Side-chain replacements in a nanobody against a Planctomycetota STAS domain-containing protein

The starting design is a nanobody (VHH) modelled against a STAS domain-containing protein from Planctomycetota. The target sequence may be a single domain of that protein.

Target: MPLNTWSDDILIAELSDEPMFSEDMDGLLQRLEESVKSEESIPNIIVDLKSVATVNSSNLGALLKLRTTLGQNDRRILICSVSDGVWTALLATGLDRVFAFSEDVTTALAMLQLEG

Starting design: QVQLVESGGGLVQAGGSLRLSCAASGRSADIFLTGWFRQAQGKEREFVATISWDDGETYYTNSVKGRFTISRDDATNTVYLQMNSLKPEDTAIYYCAAIASSPRGRSRSGYYLGYWGQGTQVTVSS

Here is the predicted structure of the unmutated complex.
């Protein structure tokens, strides 16, 4: 999974279609759980879906688990670059009401920084 | 379509002052955060200051606290950055940025759109 530490506090996770999506999400979740257990700092995370054409229910479940882990540690998740196909899946499951989104990574970065 | 136009940049001696303006045009009613970023030559773009349109709260990066003041004028959809006690290290291109909510998102989650100006150069000579 391409991870880009943009600042001390923000991590950009660039996801791709399966099988990479599931492997990368499992790795990310494991790393975050280890950081929580060790009381290490936890970044806000931008999930970039620009290379993701489709998602399945397991993929959405992994994103929900990521949101829960970050929220329990007072950190944010923003999902960006969502294709029409992925947006349709979010609408069908009601998850469009659960996550926060932005048009692209640049907007997500600005949003996190402007919120203080 | 929202457009942001910065103005007020220029050359000033250390210790001097400048006032930057960021005027929003187009459909700007959905903007709820506006702020300033700056980018010095060879460096990453960095956050400077923000103001909320909802409640007027402001935030500043540490290096400008006490010297810079961000403010807004609701009547003209304009945000200002008053820069006092300028230092050579404040030299950068200053960008205005605004965050708007989109109708695509529903009320509880939010879908955000970002707008950027073209930048205005601030140069502080020693």
């Amino acid at each position: 999974m391409p991870l880009n530490t943009w600042s001390d506090d923000i991590l950009i996770a660039e996801l791709s279609d399966e099988p990479m999506f599931s492997e990368d999400m499992d790795g990310l979740l494991q790393r975050l759980e280890e950081s929580v257990k060790s009381e290490e700092s936890i970044p806000n995370i931008i999930v970039d879906l620009k290379s993701v054409a489709t998602v399945n229910s397991s993929n959405l479940g992994a994103l929900l688990k990521l949101r829960t882990t970050l929220g329990q540690n007072d950190r944010r998740i923003l999902i960006c670059s969502v294709s029409d196909g992925v947006w349709t899946a979010l609408l069908a499951t009601g998850l469009d009401r659960v996550f926060a989104f932005s048009e692209d990574v640049t907007t997500a970065l600005a949003m996190l920084q402007l919120e203080g | 379509q929202v457009q942001l136009v910065e103005s007020g940049g220029g050359l000033v001696q250390a210790g001097g002052s400048l006032r930057l303006s960021c005027a929003a045009s187009g459909r700007s009613a959905d903007i709820f955060l506006t702020g300033w970023f700056r980018q010095a030559q060879g460096k990453e773009r960095e956050f400077v200051a923000t103001i909320s349109w909802d409640d007027g709260e402001t935030y500043y990066t540490n290096s400008v606290k006490g010297r810079f003041t961000i403010s807004r004028d609701d009547a003209t959809n304009t945000v200002y950055l008053q820069m006092n006690s300028l230092k050579p290290e404040d030299t950068a291109i200053y960008y205005c940025a605004a965050i708007a909510s989109s109708p695509r998102g529903r009320s509880r989650s939010g879908y955000y759109l970002g707008y950027w100006g073209q930048g205005t150069q601030v140069t502080v000579s020693s």

Numbering is sequential along each chain and follows no antibody scheme. Target residues are labelled as such, and all others are the binder's. In CDR3, G110 and Y112 form backbone hydrogen bonds with target F101 and E103, along a strand, while R104 and R106 form salt bridges with target D84 and D96, respectively. The target's C-terminal helix lies against F32 and L33 of CDR1, T50 of CDR2, I99 of CDR3, and framework residues F37, F47 and W116.

All structures and outcomes here come from computational prediction, and none is measured. Each variant is made from, and compared with, the incumbent, the best design up to that point.

1. L33I/S109G/G110P. L33 rests against target L114 and E115, S109 hydrogen-bonds to the backbone of target F99, and G110 pairs with the backbone of target F101. The combination is expected to improve binding, and the variant becomes the incumbent. I33 keeps the same partners, G109 gives up the hydrogen bond, and P110 retains the backbone pairing while adding contact with target A100. Nearby, R104 gains a hydrogen bond to the backbone of target V82, S107 meets target W87, and R106 leaves target D96 and R97. Proline may stiffen the loop in a useful shape, but this variant does not separate the three replacements.

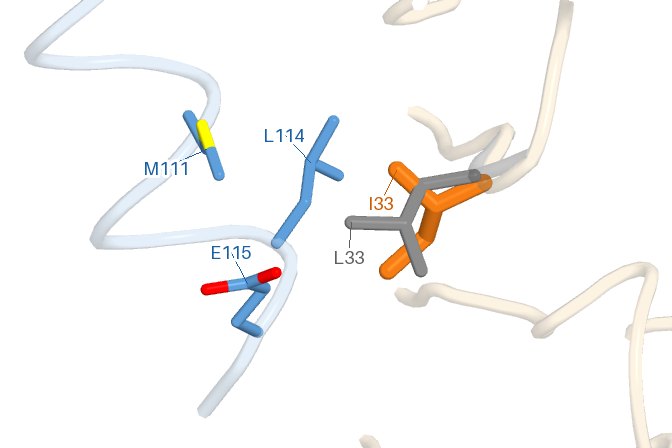
L33I beside target M111, L114 and E115, with the old side chain in gray, the new one in orange and target residues in blue. Throughout, dashed lines are the polar contacts of just the one model drawn; only those that persist from model to model count as bonds in the text.

2. S102I. The binder's S102, in CDR3, has no lasting contact with the target. Carrying S102I, the binder is predicted to bind better than the incumbent and takes its place. I102 makes no lasting contact either, so the contacts do not explain the gain.

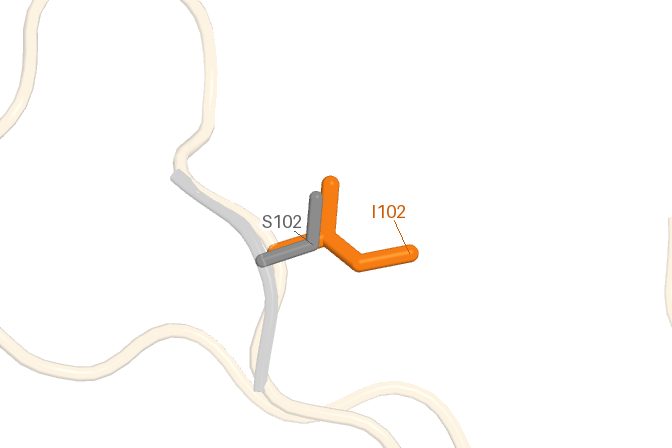
S102I, with no target residue close enough to be drawn.

3. I33M/R104Y/G114D. I33 touches target L114 and E115, and the backbone of G114 hydrogen-bonds to target T107. R104 forms a salt bridge with target D84, lies against target W87, and hydrogen-bonds to target V82 and W87. For this combination, the predicted outcome is a large loss of affinity, and the incumbent stays. The variant cannot be placed reliably on the target. Losing the arginine's charge or crowding the glycine's position could each contribute, as could the methionine.

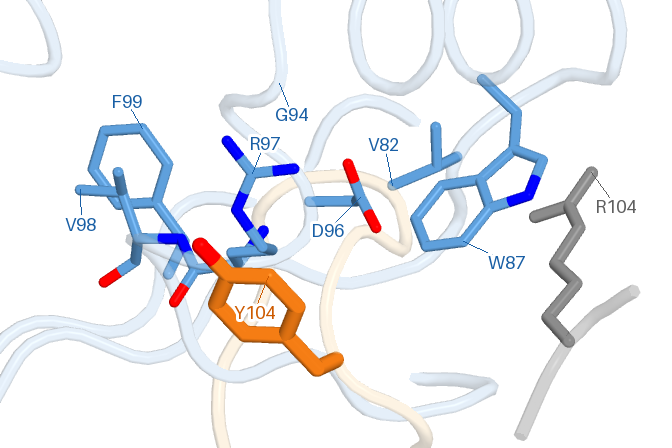
R104Y, laid onto the earlier design's pose, with target residues including V82, W87, D96 and R97.

4. R104V/S107Q/P110V. R104 engages target V82, D84 and W87, S107 touches target W87 and D96, and P110 sits against target A100. With these replacements, the binder is strongly impaired in predicted binding relative to the incumbent, which stays. V104 keeps only the packing against target W87, Q107 shifts to target R97, and V110 holds its backbone bond but loses target A100. R108 also lets go of target D96 and R97. The missing salt bridge is a plausible cause, though the loop changes in several places at once.

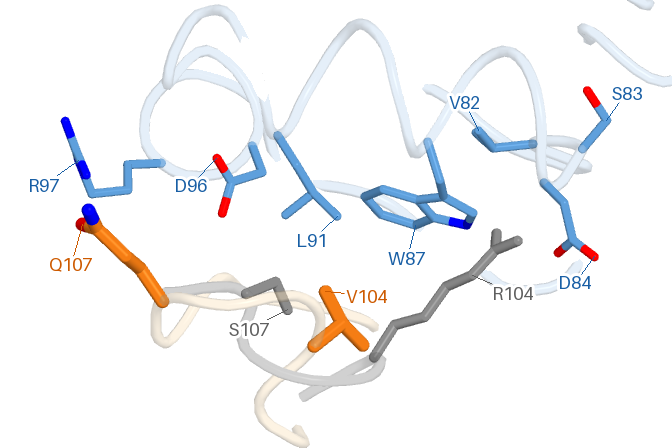
R104V and S107Q with target residues including D84, W87, D96 and R97.

5. I33Q/Y59F. I33 lies against target L114 and E115, while Y59, in CDR2, has no steady partner in the incumbent. Modelled binding under I33Q/Y59F is greatly impaired, and neither replacement is kept. Q33 touches only target L114, which F59 just grazes. F37 loses its contact with that leucine, and T50 its hydrogen bond to the leucine's backbone. A polar amide probably suits this hydrophobic spot poorly, although Y59F may share the blame.

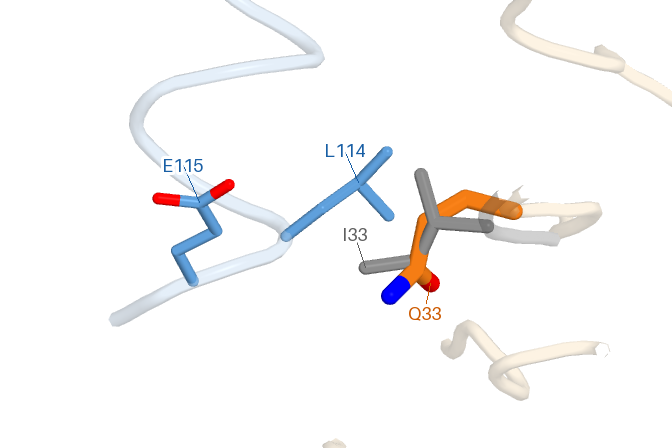
I33Q beside target L114 and E115.

6. E57S. E57, in CDR2, makes no regular contact with the target. The replacement is expected to leave binding about as it is, and is not adopted. S57 also stays clear of the target, while the hydrogen bond to target D96 passes from R108 to S107. The charge at position 57 seems to matter little.

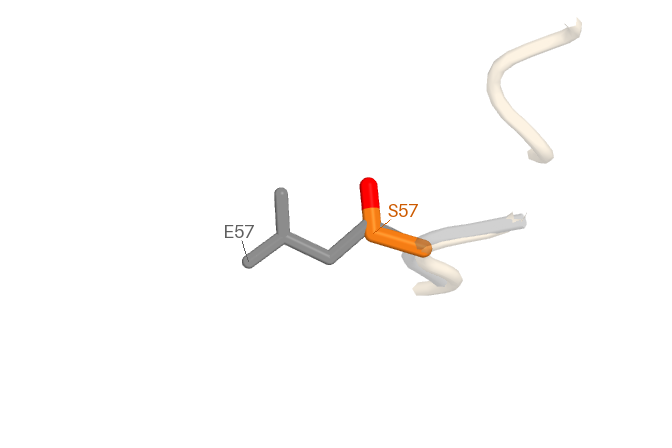
E57S, with no target residue near enough to be shown.

7. R104M/R108A/Y111L. R104 holds target V82, D84 and W87. R108 bonds through its backbone to target D96 and lies against the like-charged target R97. Y111 spans target W87, F101, S102 and E103, hydrogen-bonding to the last. Carrying all three replacements, the binder is predicted to bind far worse than the incumbent, which stays. No dependable arrangement of the complex emerges. Removing a salt bridge and a broad aromatic contact together probably leaves CDR3 with too little grip.

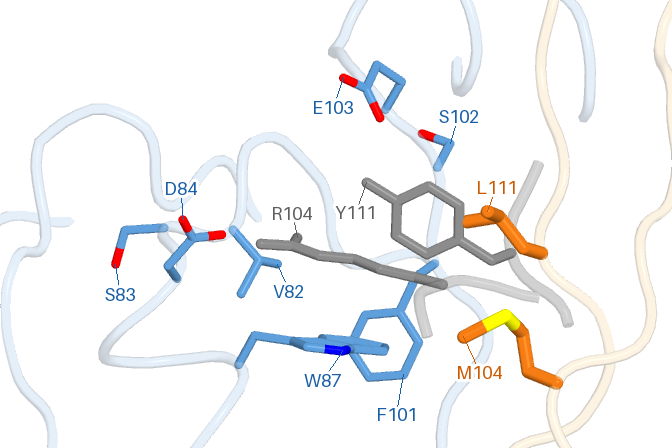
Y111L and R104M, laid onto the earlier design's pose, with target residues including D84, W87, F101 and E103.

8. I33T. I33 contacts target L114 and E115 at the end of the helix. The predicted outcome for I33T is a large loss of affinity, so isoleucine stays. T33 reaches only target L114. T50 loses its hydrogen bond to that residue, I99 loses contact with it, and F37 leaves target Q113. New contacts, from E44 and E46 to target W6 and from R45 to target T106, suggest that the binder shifts. Threonine is branched like isoleucine but smaller and polar, so the position appears to need hydrophobic bulk.

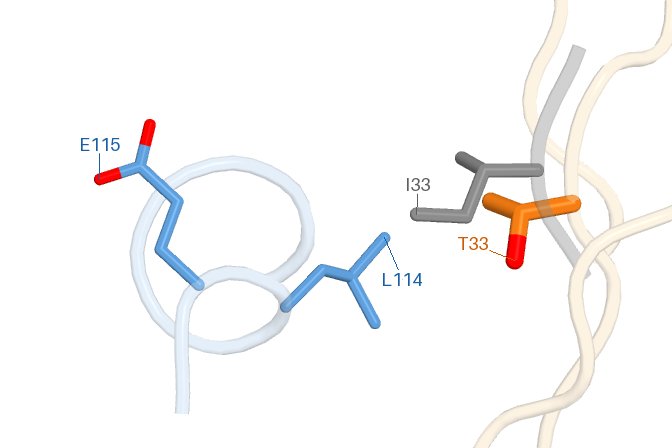
I33T beside target L114 and E115.

9. S107G. S107, in CDR3, sits against target W87 and D96. Carrying S107G, the binder is essentially unchanged in predicted binding relative to the incumbent, and serine is retained. G107 only brushes target W87, L91 and D96, which suggests that the serine's packing contributes little.

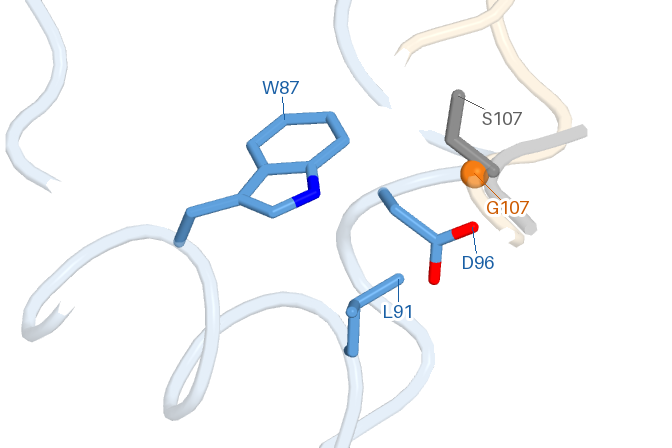
S107G with target W87, L91 and D96.

10. S101R/R108T. S101, in CDR3, has no steady partner, while R108 bonds through its backbone to target D96 and lies against target R97. Computed binding under S101R/R108T is improved, and this variant becomes the incumbent. R101 finds no steady partner either, and T108 only skims target D96 and R97. S107 gains a hydrogen bond to target D96, while F32 loses target M111 and Y112 loses target L78. Relief of the repulsion between R108 and target R97 is a reasonable explanation, but a contribution from S101R cannot be excluded.

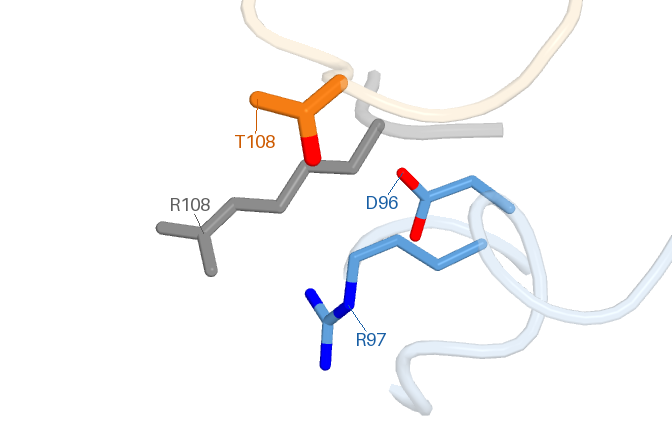
R108T beside target D96 and R97.

11. S107E. S107 now touches target W87 and D96 and hydrogen-bonds to the aspartate. S107E is expected to weaken binding greatly, and is dropped. E107 loses these contacts and merely grazes target R97, while F32 regains target M111. Since glycine is tolerated here in variant 9, the likely trouble is the glutamate's added bulk or its negative charge beside target D96, more than the loss of the hydroxyl.

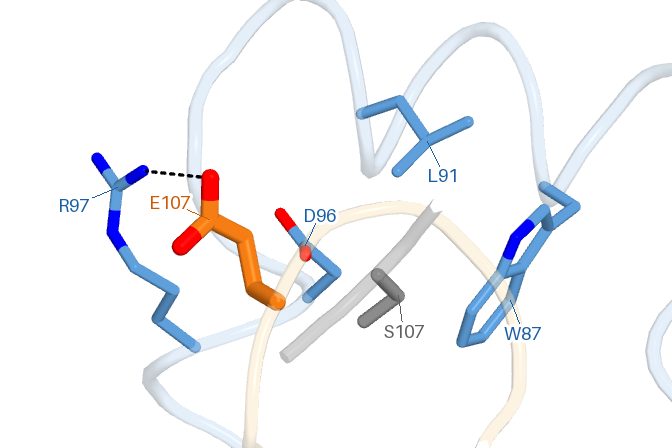
S107E with target W87, L91, D96 and R97.

12. Y59F/R104V. In this incumbent Y59 touches target G116. R104 hydrogen-bonds to the backbone of target V82 and S83, pairs with target D84 and lies against target W87. With both replacements, the binder is predicted to bind far worse than the incumbent, which stays. Its position on the target is uncertain. Valine can supply neither the charge nor the side-chain hydrogen bonds of arginine, a likely cause, though the effect of Y59F is not separated.

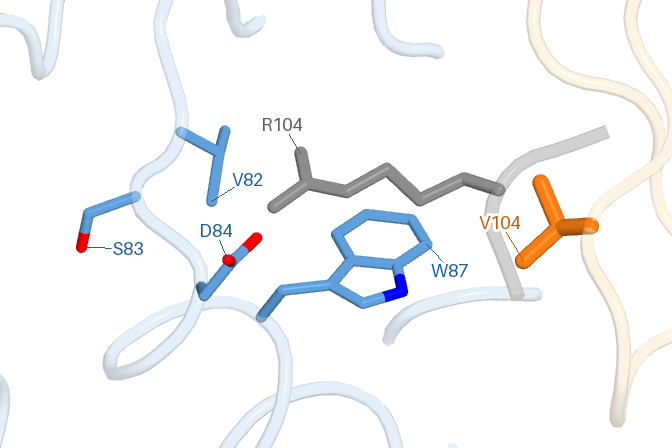
R104V, laid onto the earlier design's pose, with target V82, S83, D84 and W87.

13. T50S/Y111V/Y112I. T50 touches target L114 and bonds to its backbone, and Y111 covers target W87 and F101 to E103. Y112 pairs with the backbone of target F101 and E103 and rests against target S102 and M111. Here the predicted outcome is a large loss of affinity, and the incumbent stands. There is no trustworthy placement from which to read new contacts. The smaller aliphatic side chains probably cannot cover the surface that the two rings do, and T50S may add to the loss.

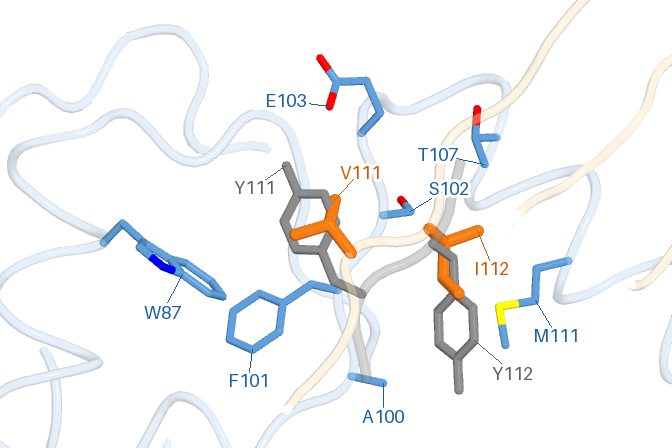
Y112I and Y111V with target residues including W87, F101, S102, E103 and M111.

14. R106G/L113D. In CDR3, R106 makes only glancing contact with target L91, and L113 lies against target E103. Carrying this pair, the binder is about unchanged in modelled binding relative to the incumbent, which is kept. G106 still grazes target L91. D113 stays against target E103, bringing its negative charge near target E103 and D104. Contact from I102 to target E103 and a backbone hydrogen bond from G105 to target W87 also appear, and may offset any repulsion.

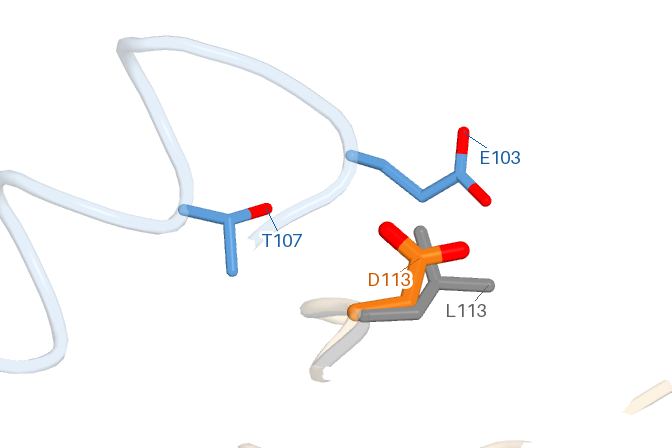
L113D beside target E103 and T107.

15. A97Q/Y111N/L113N. A97, at the base of CDR3, just reaches target L114. Y111 lies across target W87 and F101 to E103, and L113 touches target E103. Predicted binding under these replacements is severely impaired, and none is carried forward. The variant finds no well-defined seat on the target. Loss of the Y111 ring would fit variants 7 and 13, although glutamine at position 97 could also crowd the target helix.

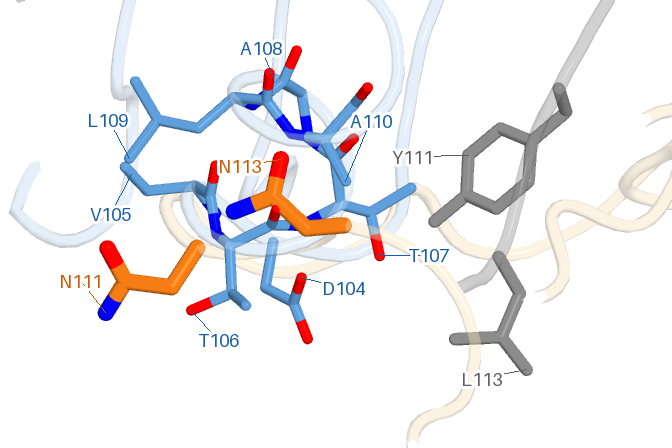
Y111N and L113N, laid onto the earlier design's pose, with target residues D104 to A110.

16. Y59F/Y112N/L113F. Y59 touches target G116, Y112 pairs with the target strand and contacts target S102 and M111, and L113 meets target E103. The combination is expected to weaken binding greatly, so the incumbent remains. The modelled complex is too uncertain to show new contacts. Asparagine could in principle keep the backbone bonds of Y112, so the missing ring is a suspect, but either phenylalanine may contribute.

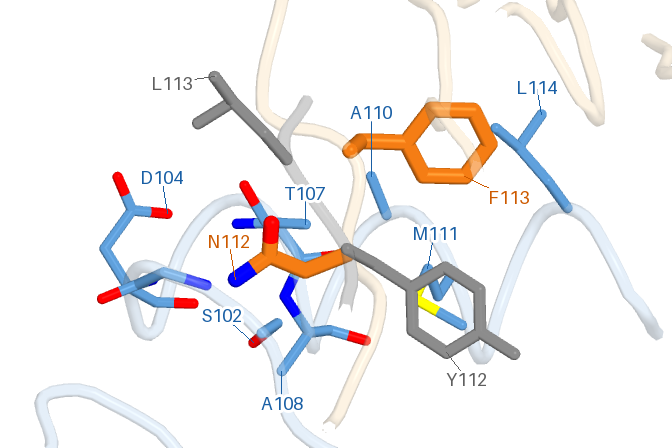
Y112N and L113F, laid onto the earlier design's pose, with target residues including S102, E103, T107 and M111.

17. I33L. This restores the starting residue where I33 contacts target L114 and E115. Carrying I33L, the binder is predicted to bind much like the incumbent, which stays. L33 keeps only target E115, and I99 gains target A110. The two hydrophobic isomers seem interchangeable, which suggests that the gain in variant 1 owes more to S109G/G110P, though the background differs.

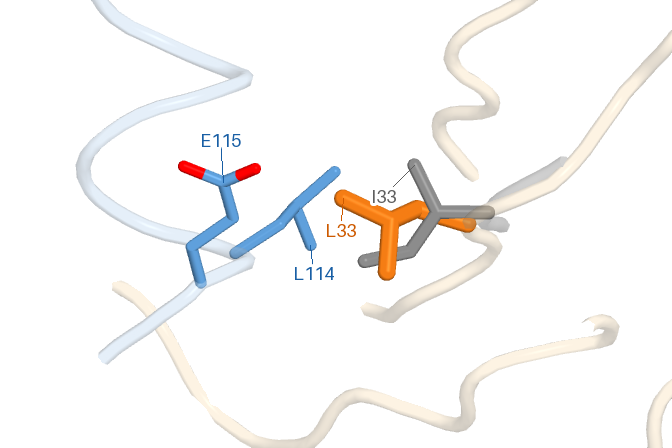
I33L beside target L114 and E115.

18. L113D. L113, which rests against target E103, is now replaced on its own. The predicted outcome is no appreciable change in affinity, and leucine is kept. D113 stays against target E103 despite the like charge, and I102 again gains contact with that glutamate. As in variant 14, the leucine side chain appears dispensable.

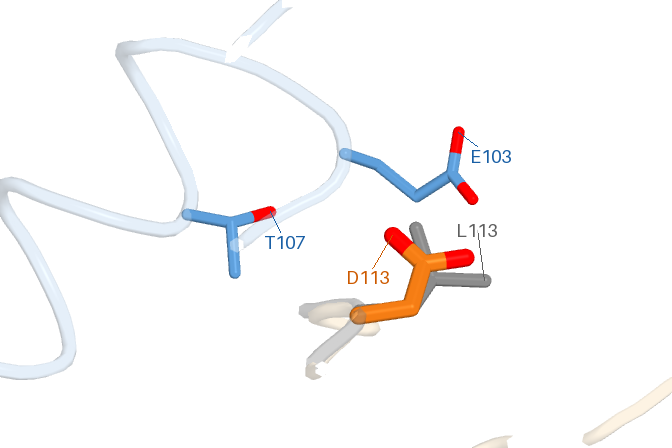
L113D with target E103 and T107.

The best design overall is variant 10, which carries L33I/S101R/S102I/R108T/S109G/G110P. It is predicted to bind far better than the starting design, and its interface is modelled with confidence.

Final design: QVQLVESGGGLVQAGGSLRLSCAASGRSADIFITGWFRQAQGKEREFVATISWDDGETYYTNSVKGRFTISRDDATNTVYLQMNSLKPEDTAIYYCAAIARIPRGRSTGPYYLGYWGQGTQVTVSS

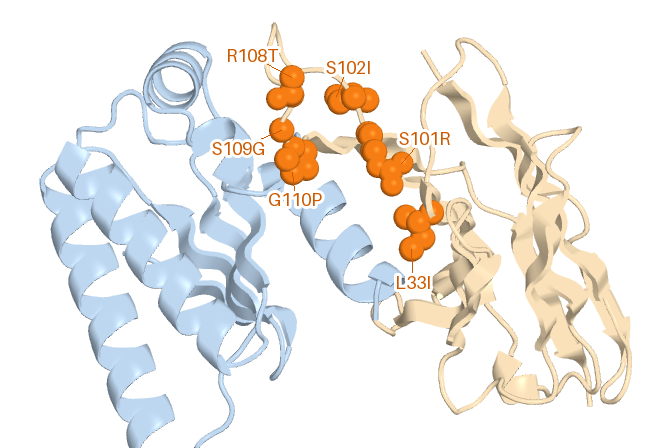
The whole final complex, with the target in pale blue, the binder in pale orange and the side chains that differ from the start as orange spheres.

The predictions favor a binder that holds three parts of this target. At the C-terminal helix, they favor isoleucine or leucine at position 33, in a largely hydrophobic surface that F37, F47, T50 and I99 complete around target L114. Along target F101 to E103, they favor backbone pairing from positions 110 and 112, with tyrosines at 111 and 112 and glycine and proline together at 109 and 110. At target D84 and W87, they favor arginine at 104, which offers charge, hydrogen bonds and packing at once. Every variant lacking R104, Y111 or Y112 has far weaker predicted binding, although each also carries other replacements.

Near target D96 and R97, the predictions favor a small, uncharged residue at 107 and possibly a neutral one at 108, where threonine is tested only together with R101. Isoleucine at 102 helps for reasons the contacts do not show, while serine at 57 and aspartate at 113 make little difference. The choices to avoid, on these predictions, are a small polar side chain at 33, glutamate at 107, and combinations that remove the arginine at 104 or either of the tyrosine rings at 111 and 112.